# A helical minibinder against a bacterial F5/8 type C domain-containing protein

An aspartate stands out among the largely nonpolar side chains of a beta sheet on the target, a bacterial F5/8 type C domain-containing protein. A 90-residue minibinder was modelled across this sheet and its neighboring loops.

Target sequence: MRSDLISHLAPAQSLRPASQDDPSVPVNGIGVDLANYDSAVVLVDAGTITGAGASLTVEVQHSDDNSAWTAVPSDELDGTEPVITSANHQQVHKIGYRGIKRYLRVCLTAKAGTTPTLPVGATVVRGKPRRLPA

Starting binder: QFYENMSEENKKVGLSQMRNIIIFIIEEEGNEDFKLLDLSSDEAFLNVISKVMGEDVSIDKVFGEWIENQEAAIFKLISLMLEYAKELKQ

Every structure and effect on binding described here was computed, not measured. Binder helix 1 ran past that aspartate, target Asp45, while helices 4 and 5 lay near target Arg16 and Pro11, respectively. Each step changed the incumbent, the best binder so far, and only improvements were carried forward.

## The sheet and its flanking loop

Step 1, I67V, shortened binder Ile67, which rested against target Arg16 and Pro17 and made a backbone hydrogen bond to Arg16. Predicted binding was essentially unchanged. The valine kept no stable contact, suggesting that the isoleucine had contributed little.

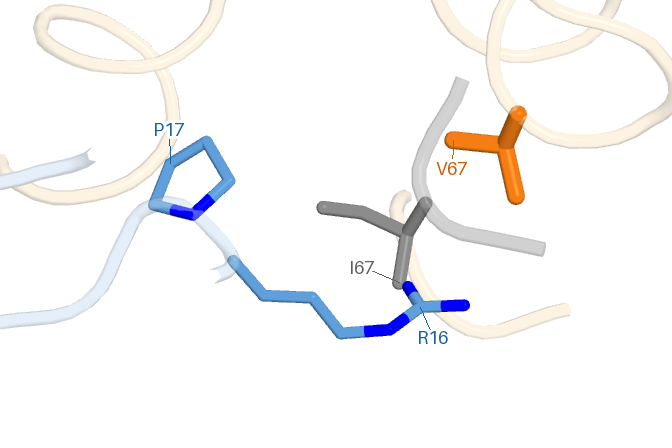
I67V is shown beside target Arg16 and Pro17, with the old side chain gray, the new one orange and target residues blue. In every panel, a dashed line is a polar contact in that particular model; the description keeps to bonds found in a majority of the models.

In step 2, Q17R replaced binder Gln17, which touched target Pro17, Asp45 and Gly121 and hydrogen-bonded to Thr123. The calculation strongly disfavored it. The binder could no longer be placed reliably, perhaps because arginine was too long for this spot despite the nearby negative charge.

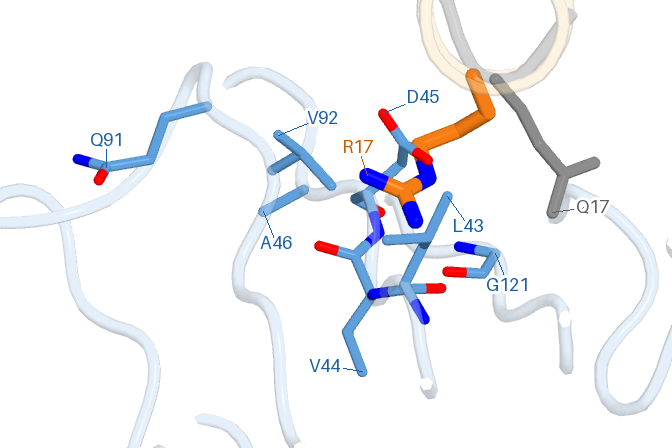
Q17R is laid onto the earlier design's pose, near target Leu43, Asp45, Val92 and Gly121.

Step 3 combined F24I and F75L. Binder Phe24 had covered target Val41, Leu43 and Val125, and binder Phe75 had met target Ile6 and Pro11. Predicted binding was reduced. The isoleucine contacted target Leu43 and Lys94, while the leucine only grazed Ile6 and Ser7. Smaller side chains probably covered these nonpolar patches less well, though neither change was tested alone.

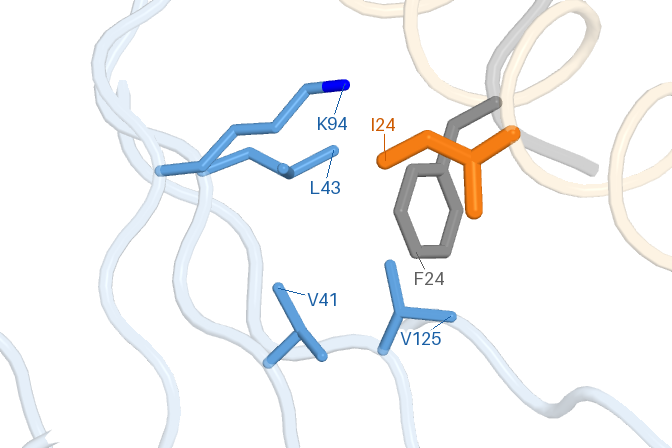
F24I is shown with target Val41, Leu43, Lys94 and Val125.

Step 4, G14V, added a side chain to binder Gly14, which scarcely reached target Pro17. The change was computed to be favorable and entered the incumbent. Valine settled against the proline, and binder Gln70 gained a hydrogen bond to target Thr123. Filling a small gap likely helped, and replacing a flexible glycine may have steadied the helix.

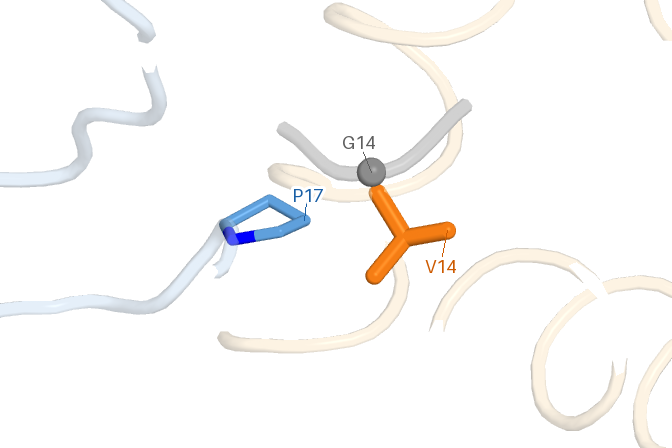
G14V is shown next to target Pro17.

## Helix 5 and the length of helix 1

Step 5 paired E71I with F75V. Binder Glu71 and Phe75 both lay against target Pro11, and the phenylalanine also reached Ile6. The pair was computed to be highly unfavorable. No dependable pose emerged, and the loss of the charge could not be separated from the loss of the ring.

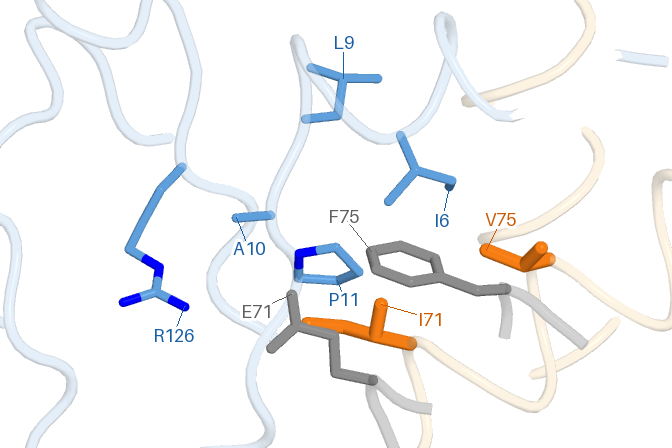
E71I and F75V are shown with target Ile6, Pro11 and Arg126.

In step 6, E9Q neutralized binder Glu9, which hydrogen-bonded to target Ser19 and sat near the like-charged Asp21. Predicted binding stayed about level. Glutamine merely brushed target Ser19, Thr117 and Pro119. Target Asp45 gained a hydrogen bond from binder Gln17 but lost those from binder Ser16, Asn20 and the Gln17 backbone. Relief of repulsion may have offset the losses.

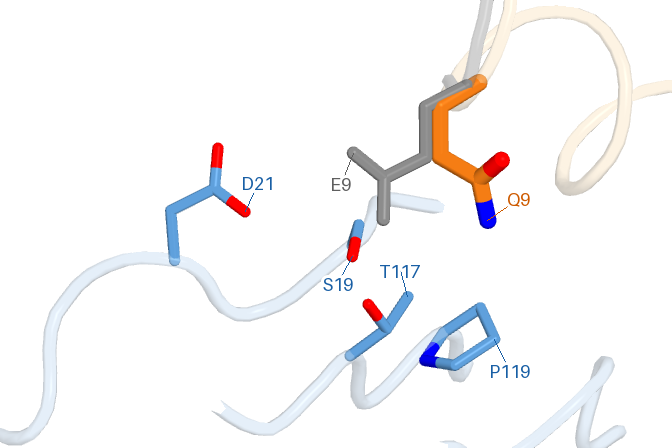
E9Q is shown with target Ser19, Asp21, Thr117 and Pro119.

Step 7 introduced N20H and E29Y. Binder Asn20 had hydrogen-bonded to target Asp45 and touched Val92, while binder Glu29 had leaned on target Leu5. The calculation showed no clear preference. Histidine kept the asparagine's contacts and added target Gln91, and tyrosine met target Leu5 and His8, hydrogen-bonding to the Leu5 backbone. The contacts do not explain why these additions brought no gain.

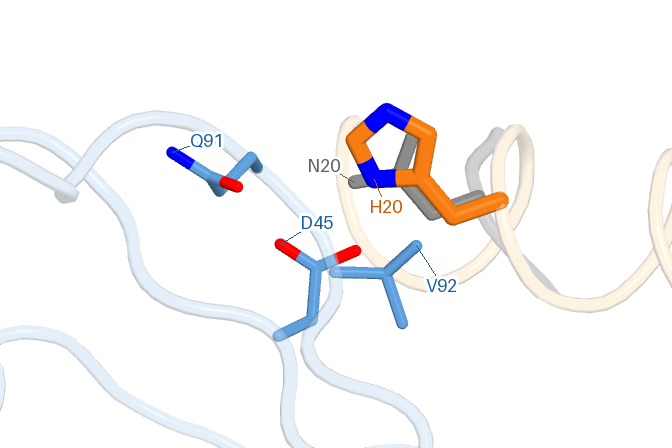
N20H is shown with target Asp45, Gln91 and Val92.

Step 8, E9Y, returned to binder Glu9, the partner of target Ser19. This variant was predicted to bind more weakly. Tyrosine hydrogen-bonded to the backbone of target Thr48, while binder Asn10 lost its packing against target Ala18 and binder Val13 left target Pro17 and Val120. The bulky ring seems to have displaced this end of the helix.

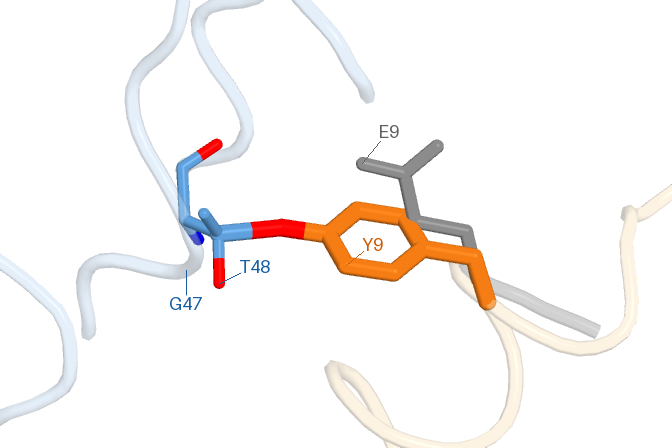
E9Y is shown near target Gly47 and Thr48, with the old binder laid onto the new pose.

Step 9 made E28M at binder Glu28, which only skimmed target Leu9. The calculation disfavored the change. Methionine touched the leucine just as lightly, and binder Ser16 lost its hydrogen bond to target Asp45. The local contacts offer no clear reason.

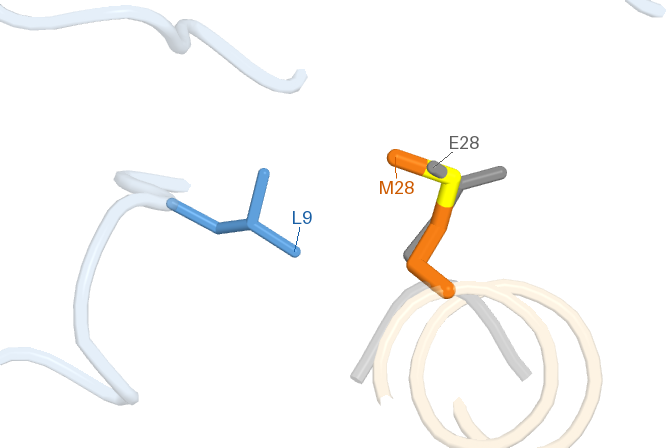
E28M is shown beside target Leu9.

In step 10, E71D shortened binder Glu71, which rested on target Pro11. Predicted binding was reduced. Aspartate hardly reached target Pro11 and Ala12. Since the charge was preserved, length probably mattered.

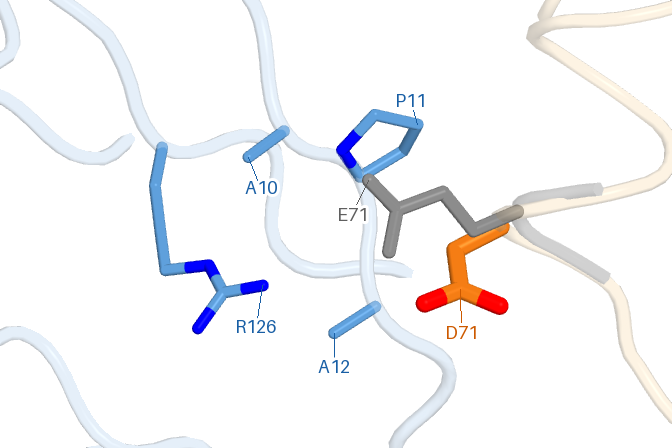
E71D is shown with target Ala10, Pro11, Ala12 and Arg126.

Step 11, V14F, enlarged binder Val14 where it met target Pro17. The change was computed to be unfavorable. Phenylalanine touched the same proline and found no further partner, suggesting a space suited to a small side chain.

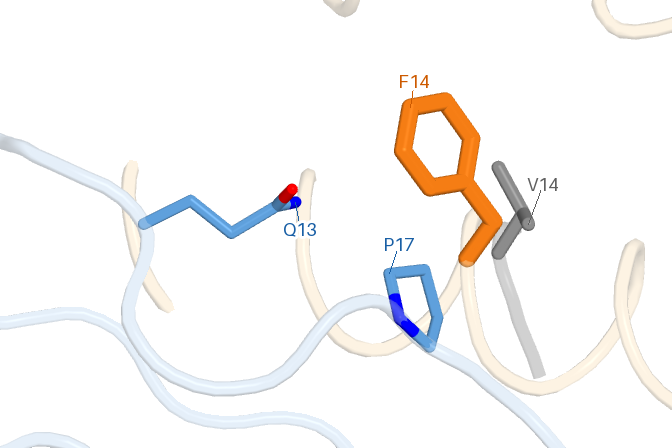
V14F is shown with target Gln13 and Pro17.

Step 12 tried E29I at binder Glu29, which lay against target Leu5. Predicted binding hardly moved. Isoleucine contacted target Leu5 and Ile6, while binder Val13 lost touch with target Val120. The gain and loss may have cancelled, or this edge position may count for little.

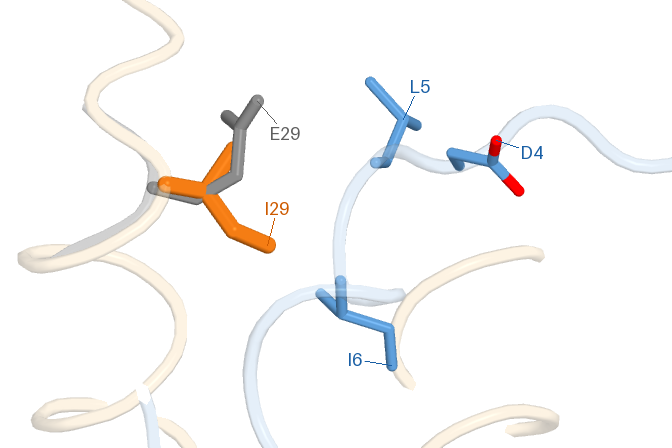
E29I is shown with target Asp4, Leu5 and Ile6.

With E71M, step 13 removed the charge from binder Glu71, the neighbor of target Pro11. The variant was predicted to bind much more weakly, and its placement was uncertain. Methionine has reach but no carboxylate, and aspartate had the reverse, so the position probably needs both. Consistent with that, the glutamate formed a salt bridge with target Arg126 in the starting model, although not in this incumbent.

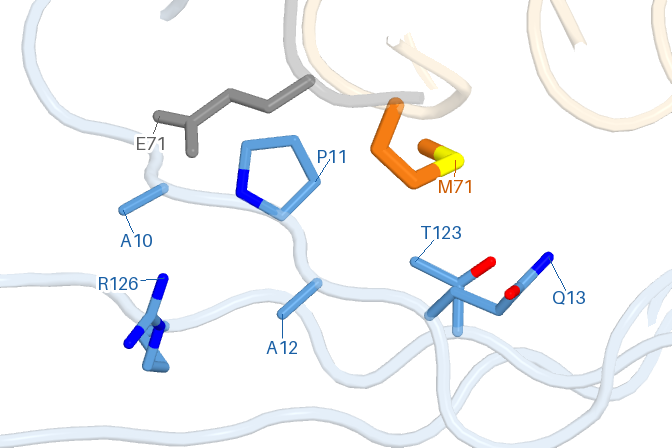
E71M is shown with target Ala10, Pro11, Gln13 and Arg126.

## Around target Asp45 and Pro17

Step 14, Q17H, put a ring at binder Gln17, which then touched target Pro17 and Asp45 and made a backbone hydrogen bond to the latter. Predicted binding was improved, and the variant became the incumbent. Histidine lay against target Pro17, Asp45, Gly121 and Ala122 and hydrogen-bonded to Asp45 and Thr123. Its compact ring, able to donate and accept hydrogen bonds, plausibly suited the gap between those polar groups. Elsewhere, binder Phe2 and Glu71 gained contacts with target Arg16 and Ala10, respectively, while binder Val13, Ser16 and Ile67 gave up contacts.

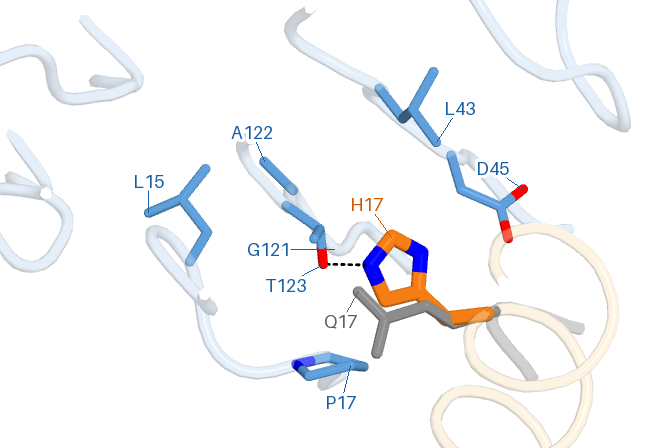
Q17H is shown with target Pro17, Asp45, Gly121, Ala122 and Thr123.

In step 15, E9D shortened binder Glu9, still hydrogen-bonded to target Ser19. The change was computed to be roughly neutral. Aspartate held no lasting contact, so that bond was probably dispensable.

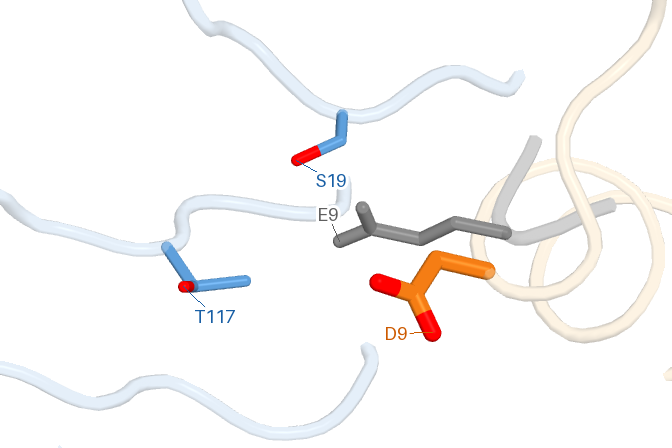
E9D is shown with target Ser19 and Thr117.

Step 16 joined F2H and I67Y. Binder Phe2 had touched target Arg16, whereas binder Ile67 by then had no regular partner. The calculation favored the pair, and both changes were kept. The histidine made no persistent contact, but the tyrosine lay against target Arg16 and Pro17, with a backbone hydrogen bond to Arg16. Binder Ile21 and Trp66 gained target Leu43 and Gln13, respectively, while binder Phe24 and Ile74 lost target Val41 and Pro11. Aromatic rings often pack well against arginine and proline, but the gain cannot be assigned to either change alone.

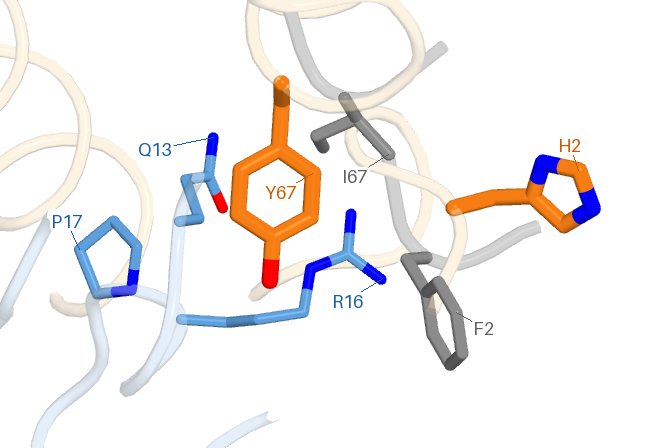
I67Y and F2H are shown with target Gln13, Arg16 and Pro17.

Step 17, H17Y, enlarged binder His17, which bridged target Asp45 and Thr123. Predicted binding was sharply reduced. Tyrosine kept the same packing partners and hydrogen-bonded to target Thr123 and the backbone of Ala122 and Thr123, but no longer to Asp45. Binder Trp66 also lost target Gln13. The longer ring probably fitted poorly, and its new bonds apparently could not replace the one to the aspartate.

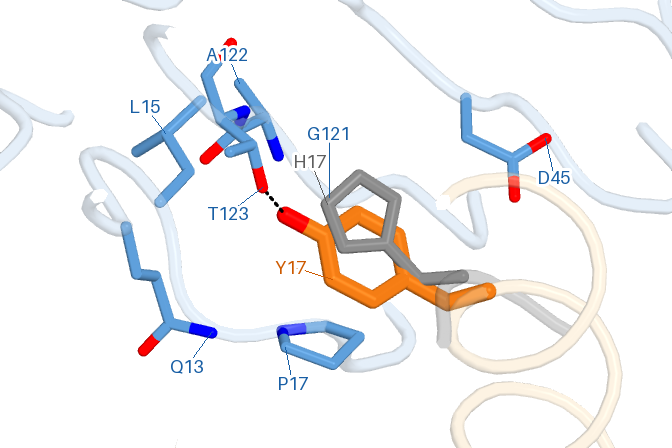
H17Y is shown with target Pro17, Asp45, Ala122 and Thr123.

## The whole interface

The best design was the incumbent from step 16, carrying F2H, G14V, Q17H and I67Y. It was predicted to bind far more tightly than the start, with a confidently modelled interface.

Final binder: QHYENMSEENKKVVLSHMRNIIIFIIEEEGNEDFKLLDLSSDEAFLNVISKVMGEDVSIDKVFGEWYENQEAAIFKLISLMLEYAKELKQ

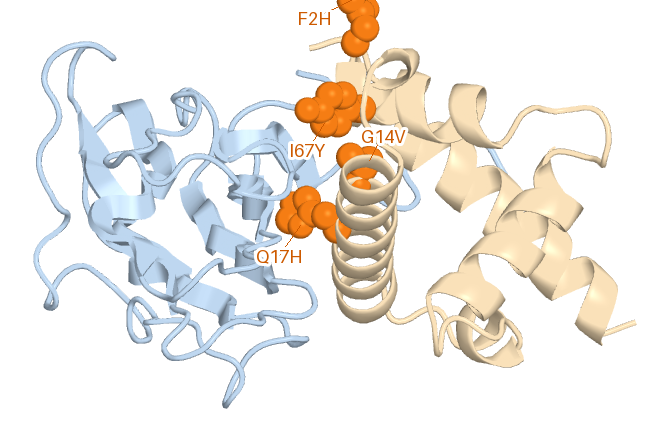
The final complex is shown with the target pale blue, the binder pale orange and side chains that differ from the start as orange spheres.

At the center, the predictions favor a compact hydrogen-bonding residue at binder position 17, ideally histidine linking target Asp45 and Thr123, with asparagine or histidine at position 20 also engaging the aspartate. They favor a small nonpolar side chain at binder position 14 against target Pro17, and glutamate at position 71, long enough to reach target Pro11 and pair with Arg126.

On the evidence of paired changes only, they also favor aromatic rings: binder Phe24 over target Leu43 and Val125, binder Phe75 on target Ile6 and Pro11, and binder Tyr67 on target Arg16 and Pro17. Binder position 29 was tolerant, as was position 9 toward glutamine and aspartate. The calculations argue against arginine or tyrosine at binder position 17, bulky rings at 9 or 14, methionine at 28, and a shorter or nonpolar side chain at 71.